Q: The target is a tetratricopeptide repeat protein from Pseudomonadota.

Target sequence: VLRRLAQAASGLGRHDEAIGYADRALTFAPRNPDMLHMAGLTRLNAGRDHYQAIRLIEQASELDPANPLFHADLARAMRAT

Starting antibody Fv: VH: EVQLVQSGAEVKKPGASVKVSCKASGYTGLNKIMYWVRQAPGQGLEWIGEIDMYNSNTNFNEKFKSRATLTVDTSTSTAYLELSSLRSEDTAVYYCARGSYFDYWGQGTLVTVSS VL: DIQMTQSPSSLSASVGDRVTITCKASQNIGKLFAWFQQKPGKAPKGLIRSATILESGVPSRFSGSGSGTDFTLTISSLQPEDFATYYCQQLYGVPVTFGQGTKVEIK

Predicted complex (target, then binder):
């Protein structure tokens, strides 16, 4: 699945590939909280597009408000700016 | 405090176009997507599409994609829905909505298409 | 498209009754699901988000349950102001789709 490819690429420092996989996953599932969260994390890990990263992670936390990871990562994303 | 104020009712003939505005105020969230939904008289709710007011990215219900145009004016925080080639079955109340679970709705704009 | 099928299409109930409305999705949508209330001449109003979470300001007599394909809205003690049409919504797919609605009449 594209999510796993994005995670692997991000872990290897292949940030352009990771963002690409995450964004492609969003075209198929644009309101999936896990995909939104991953798309934000790939940007945050790349040190790029911090505002877009925050927007994506906030959307994930709004759609799945019970997931504490989304809240924690939103806080981390906000501190990076 | 969040308000979505839509333009007034419209009466159109078949084949014409209509442009409905939705002015947003009071919203402080980072989700900048404006959703558009319509409701024909006595019928249910039908999603038309959405526009990200930050970057103008759109997603459409395929049913409307060839006839609908979504735009934004960031200086006035106003979104626009334009629907062309109108038919009588396009008679409906058109709503804008905002928030990840469609949390805030405009008052609705009645568009009547009659010959 | 993901189809959302509500049951029943309409119902009549007395003040104080427990009312149950169901919504079935044509595929697994997880909890990307909401319930709305709409009164005549008004825009829809959110009641339940994420299948089970009560929206702010919504009375506690409203509750939601379910995940996946089968979802339920319950009104534990029907009040006169609950006369409305209720819609379910899925946010999983494109397009976003709604159920056909359930009209609740108070007798």
């Amino acid at each position: 699945v594209l999510r796993r490819l994005a995670q692997a690429a991000s872990g290897l420092g292949r940030h352009d590939e990771a963002i690409g996989y995450a964004d492609r996953a969003l075209t198929f599932a644009p309101r999936n909280p896990d995909m939104l969260h991953m798309a934000g994390l790939t940007r945050l890990n790349a040190g790029r597009d911090h505002y877009q990263a925050i927007r994506l992670i906030e959307q994930a936390s709004e759609l799945d408000p019970a997931n504490p990871l989304f809240h924690a990562d939103l806080a981390r994303a906000m501190r990076a700016t | 405090e969040v308000q979505l104020v839509q333009s007034g009712a419209e009466v159109k003939k078949p084949g014409a176009s209509v442009k409905v505005s939705c002015k947003a105020s009071g919203y402080t969230g980072l989700n900048k997507i404006m959703y558009w939904v319509r409701q024909a008289p006595g019928q249910g709710l039908e999603w038309i599409g959405e526009i990200d007011m930050y970057n103008s990215n759109t997603n459409f219900n395929e049913k409307f994609k060839s006839r609908a145009t979504l735009t934004v004016d960031t200086s006035t925080s106003t979104a626009y829905l334009e629907l062309s080639s109108l038919r009588s079955e396009d008679t409906a109340v058109y709503y804008c909505a905002r928030g990840s679970y469609f949390d805030y709705w405009g008052q609705g704009t009645l568009v009547t298409v009659s010959s | 498209d993901i189809q959302m099928t509500q049951s029943p299409s309409s119902l009549s109930a007395s003040v104080g009754d427990r009312v149950t409305i169901t919504c079935k999705a044509s595929q697994n949508i997880g909890k990307l699901f909401a319930w709305f209330q709409q009164k005549p001449g008004k825009a829809p109003k959110g009641l339940i988000r994420s299948a089970t979470i009560l929206e702010s300001g919504v009375p506690s007599r409203f509750s939601g349950s379910g995940s996946g394909t089968d979802f339920t809205l319950t009104i534990s003690s029907l009040q006169p102001e609950d006369f409305a049409t209720y819609y379910c919504q899925q946010l999983y797919g494109v397009p976003v789709t709604f159920g056909q609605g359930t009209k609740v009449e108070i007798k």

A: The structures and the changes in binding are all computed predictions, and no measurement confirms them.

Q: Take K32L in CDR-H1 of the heavy chain (HC), numbering each chain sequentially. HC Lys32 only grazes the target's Tyr51 and Arg55. Predict the consequence for target engagement.

A: Probably stronger engagement, so this mutant becomes the incumbent. Leu32 rests against target Arg55. The swap likely helps by removing a positive charge near the arginine and offering a nonpolar surface to the hydrocarbon part of its side chain.

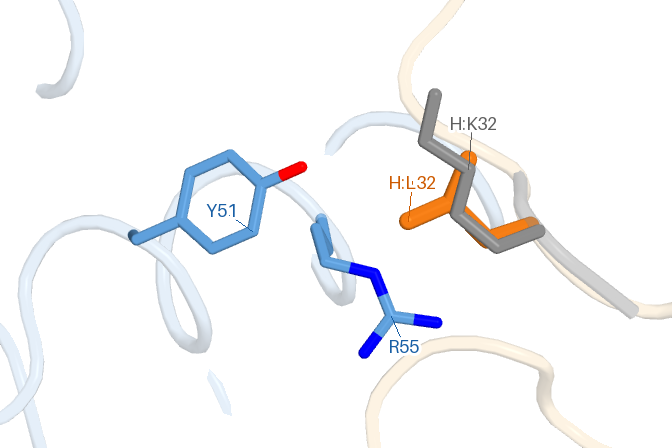
HC K32L beside target Tyr51 and Arg55, with the old side chain in gray, the new one in orange and target residues in blue. The close-ups each come from a single predicted structure, whose polar contacts are dashed; a bond that most other predictions lack is treated as absent in the text.

Q: HC Tyr54, in CDR-H2, lies against target Tyr51 and Arg55. With Y54E, would you call the result a stronger or weaker binder?

A: Weaker, by prediction, and the incumbent stays. Glu54 forms a salt bridge with Arg55 but loses the contact with Tyr51. An exposed charge pair seems to be worth less here than a broad aromatic ring covering both target side chains.

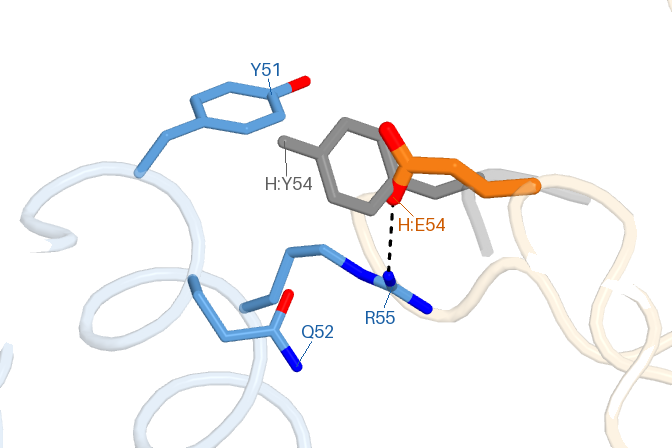
HC Y54E with target Tyr51, Gln52 and Arg55.

Q: In CDR-L3 of the light chain (LC), Leu91 presses against target Arg31 and hydrogen-bonds to it through the backbone. How does L91Q change affinity?

A: It probably lowers it a great deal, and the swap is dropped. Gln91 hydrogen-bonds to Arg31, and LC Val96 gains a contact with that arginine. However, LC Gly93 loses its backbone bond to Arg31, and HC Leu30 loses touch with target Tyr51. Leucine's nonpolar bulk may hold the arginine in place better than a polar amide can.

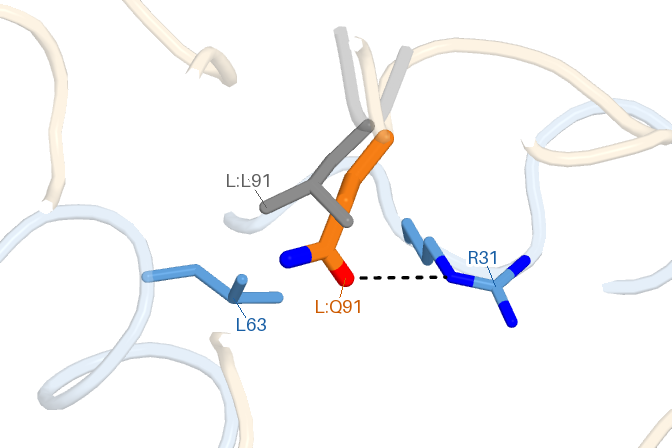
LC L91Q with target Arg31 and Leu63.

Q: LC Gly93, in the same loop, makes a backbone hydrogen bond to target Arg31. Predict the consequence of G93E for engagement.

A: Probably much weaker engagement, so glycine stays. Glu93 finds no lasting contact with the target, and the backbone bonds to Arg31 from both LC positions 91 and 93 disappear. Glycine can adopt backbone angles that other residues resist, and the loop may need that freedom to meet the arginine.

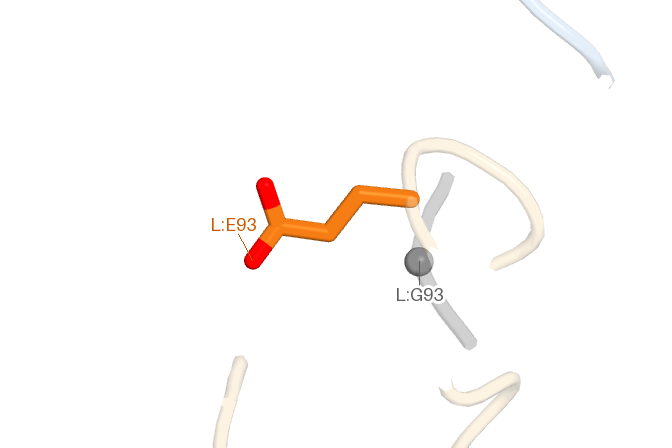
LC G93E, with no target residue near enough to be drawn.

Q: HC Asp52, in CDR-H2, forms a salt bridge with target Arg55. Would D52F give a stronger or weaker binder?

A: A far weaker one in the prediction, and it is set aside. The antibody shifts on the target, leaving Phe52 just brushing target Pro30. The salt bridge is gone, and HC Leu30 no longer lies against target Tyr51, Ile54 and Arg55. The aspartate probably anchors this side of the interface, which a bulky, uncharged ring cannot do in the same way.

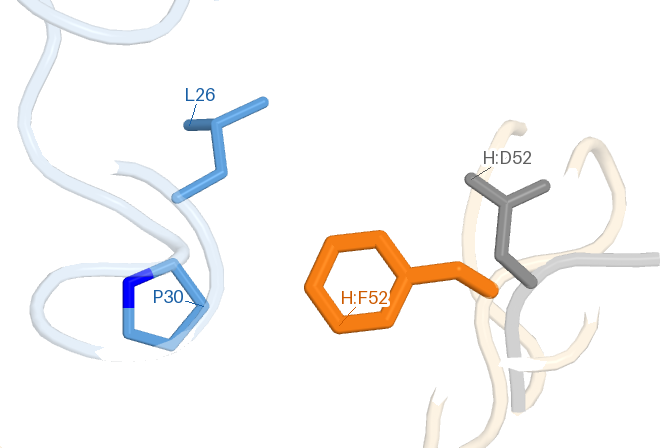
HC D52F with target Leu26 and Pro30, the old binder laid onto the new pose.

Q: Back to LC Leu91, with its close contact and backbone bond to target Arg31. How does L91E change affinity?

A: It probably lowers it sharply, so leucine is retained. The mutant has no reliably predicted binding pose, so there are no new contacts to interpret. An acid beside an arginine looks attractive, but glutamate and glutamine both fare badly here, which suggests that the position needs a nonpolar side chain.

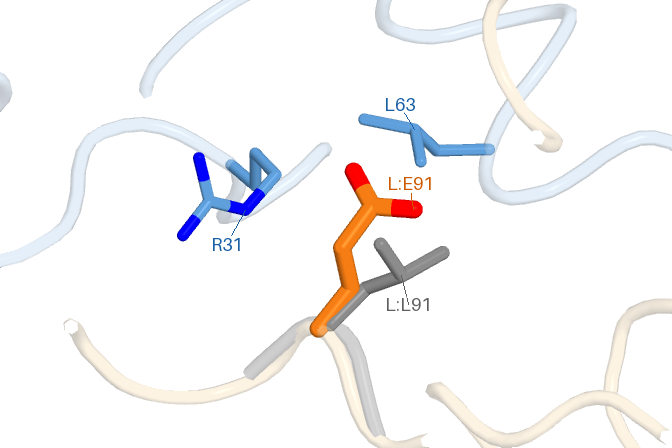
LC L91E laid onto the incumbent's pose, with target Arg31 and Leu63.

Q: LC Leu32, in CDR-L1, sits against target Pro33 and Leu63. What do you predict for engagement after L32Y?

A: Probably far weaker engagement, and the incumbent stands. Tyr32 keeps the contact with Pro33 but loses Leu63, while HC Asn59 picks up a contact with target Pro30. The long, flat ring presumably fits this hydrophobic patch less well than a compact, branched leucine.

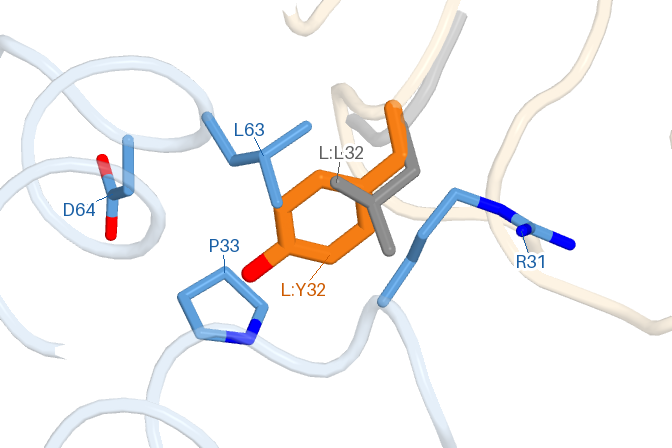
LC L32Y with target Arg31, Pro33, Leu63 and Asp64.

Q: HC Glu50, in CDR-H2, makes a salt bridge with target Arg31. If E50K were made, would the binder be stronger or weaker?

A: Much weaker, as modelled, so the glutamate stays. The prediction settles on no dependable pose. The likely cause is the charge reversal, which removes the salt bridge and would put a positive group next to an arginine that LC also holds.

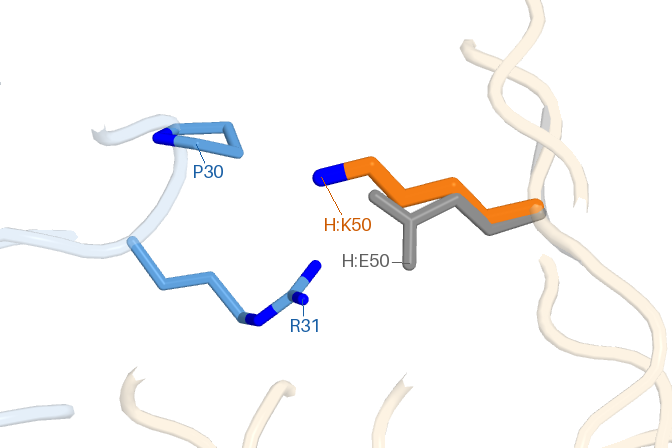
HC E50K laid onto the incumbent's pose, with target Pro30 and Arg31.

Q: LC Ser50, in CDR-L2, touches target Pro65. How does S50T change affinity?

A: It probably lowers it, and the swap is not kept. Thr50 touches Pro65 just as serine does, so the contacts do not explain the loss.

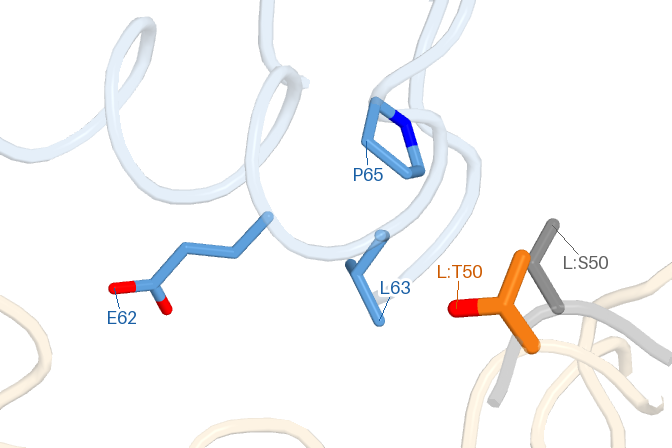
LC S50T with target Glu62, Leu63 and Pro65.

Q: Return to HC Tyr54, whose ring covers target Tyr51 and Arg55. Predict the consequence of Y54R.

A: Probably much weaker engagement, so tyrosine remains. Arg54 brings a positive charge close to target Arg55, the ring's contacts are gone, and HC Leu30 also loses target Tyr51. Both charged replacements give up the aromatic surface, and added repulsion may be why arginine costs more than glutamate.

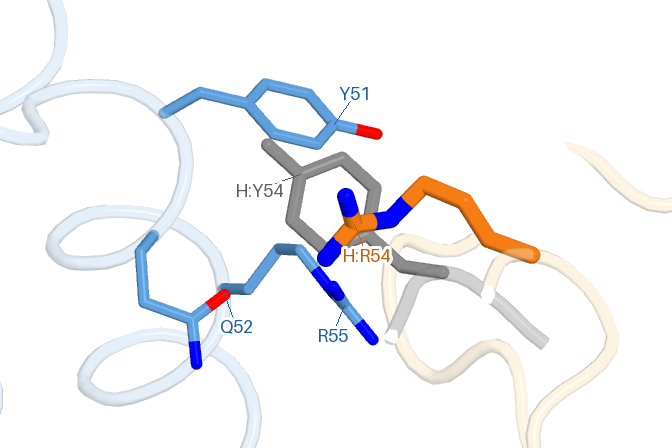
HC Y54R with target Tyr51, Gln52 and Arg55.

Q: Consider LC Gly93 again, bonded through its backbone to target Arg31. Does G93L make a stronger or weaker binder?

A: A weaker one is predicted, and the incumbent is unchanged. Leu93 only skims target Phe28 and lacks the bond to Arg31, while HC Ser100 fits less closely against target Glu62. Leucine costs less than glutamate, but both lose the same bond, consistent with a loop shape that depends on glycine.

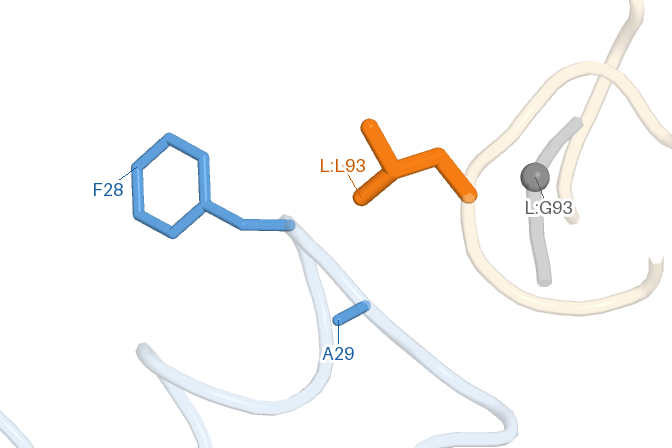
LC G93L with target Phe28 and Ala29.

Q: Its neighbor, LC Val94, rests on target Pro30. How does V94E change affinity?

A: It probably lowers it, so valine stays. Glu94 keeps the Pro30 contact and adds a salt bridge to target Arg31. Yet LC Gly93 loses its backbone bond to Arg31, and HC Leu30 loses target Tyr51. Arg31 already pairs with HC Glu50, so a second acid may disturb the arrangement more than it adds to it.

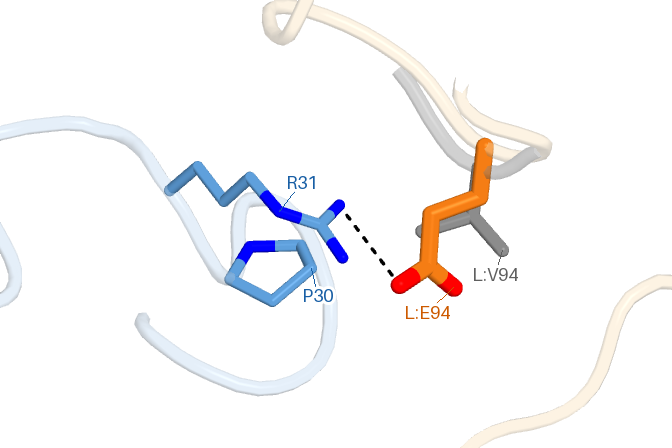
LC V94E with target Pro30 and Arg31.

Q: HC Ser100, in CDR-H3, hydrogen-bonds to target Glu62 and nestles against both that residue and Leu63. Predict the consequence of S100L for engagement.

A: Probably far weaker engagement, and the swap is discarded. Leu100 contacts target Gln59, Glu62 and Leu63 but cannot make serine's side-chain hydrogen bond. HC Leu30 also loses its backbone bond to target Glu58. The site seems to need a small polar residue, and extra bulk may push the neighboring loop off the helix.

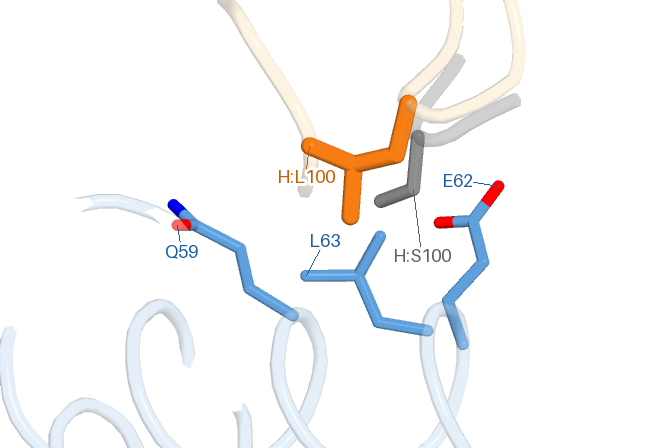
HC S100L with target Gln59, Glu62 and Leu63.

Q: Stay with HC Ser100, bonded to target Glu62 and close against Leu63. Would S100R give a stronger or weaker binder?

A: Far weaker, according to the prediction, so serine is kept. No trustworthy pose emerges. Arginine could in principle pair with Glu62, but like leucine it is much larger than serine, and lack of room would account for both results.

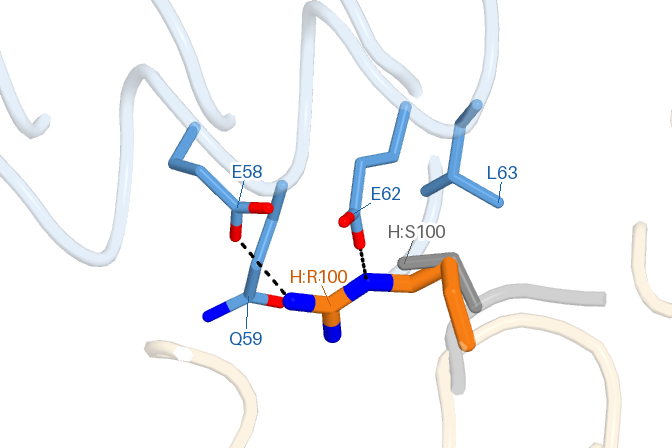
HC S100R laid onto the incumbent's pose, with target Glu58, Gln59, Glu62 and Leu63.

Q: LC Pro95, in CDR-L3, has no consistent contact with the target. How does P95E change affinity?

A: It probably raises it, and this mutant becomes the incumbent. Glu95 makes no consistent target contact either, but LC Val94 gains a backbone hydrogen bond to target Arg31. The benefit appears indirect: removing proline's ring may let the adjacent backbone turn toward the arginine. The negative charge might also help, and this mutant cannot separate the two effects.

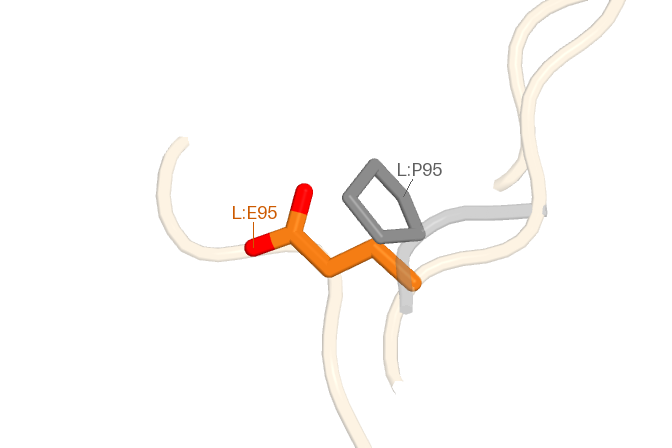
LC P95E, with no target residue near enough to be drawn.

Q: Which design comes out best overall?

A: The one carrying HC K32L and LC P95E. It is predicted to bind far better than the starting antibody, and its modelled interface is a confident one.

Final sequence: VH: EVQLVQSGAEVKKPGASVKVSCKASGYTGLNLIMYWVRQAPGQGLEWIGEIDMYNSNTNFNEKFKSRATLTVDTSTSTAYLELSSLRSEDTAVYYCARGSYFDYWGQGTLVTVSS VL: DIQMTQSPSSLSASVGDRVTITCKASQNIGKLFAWFQQKPGKAPKGLIRSATILESGVPSRFSGSGSGTDFTLTISSLQPEDFATYYCQQLYGVEVTFGQGTKVEIK

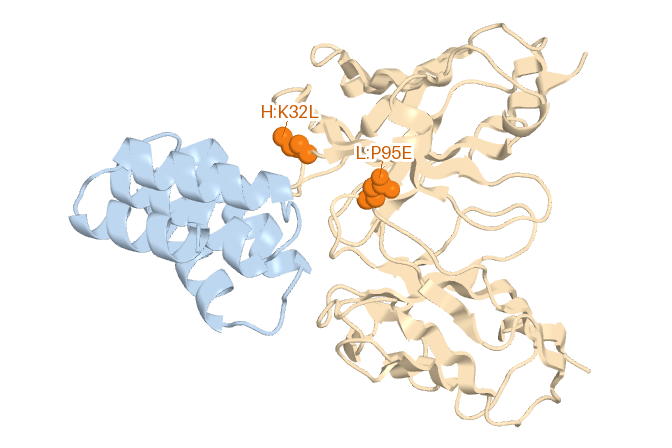
The whole final complex, with the target in pale blue, the binder in pale orange and the side chains that differ from the start as orange spheres.

Q: What does this target want from a binder?

A: The predictions favor giving each of two target arginines an acidic partner and nonpolar company. For target Arg31, that means a salt bridge from HC Glu50, contact with LC Leu91, and backbone bonds from LC Gly93 and Val94. The valine also covers target Phe28 and Pro30, and glutamate is preferred to proline next door at LC 95. For target Arg55, it means a salt bridge from HC Asp52, leucines at HC 30 and 32, and the ring of HC Tyr54, which also reaches target Tyr51.

Around target Glu62 and Leu63, they favor a small hydrogen-bonding residue at HC 100 and a compact hydrophobic one at LC 32. HC Tyr101 bonds to the backbone of target Leu63, HC Asn31 meets target Gln59 and LC Ile53 meets target Pro65, though no swap tests these.

The predictions argue against positive charges near either arginine, removing their acidic partners, replacing LC Gly93, and enlarging HC Ser100, LC Leu32 or LC Ser50. They also argue against trading a well-fitted nonpolar or aromatic side chain for an extra salt bridge, since that exchange lowers predicted binding at both HC 54 and LC 94.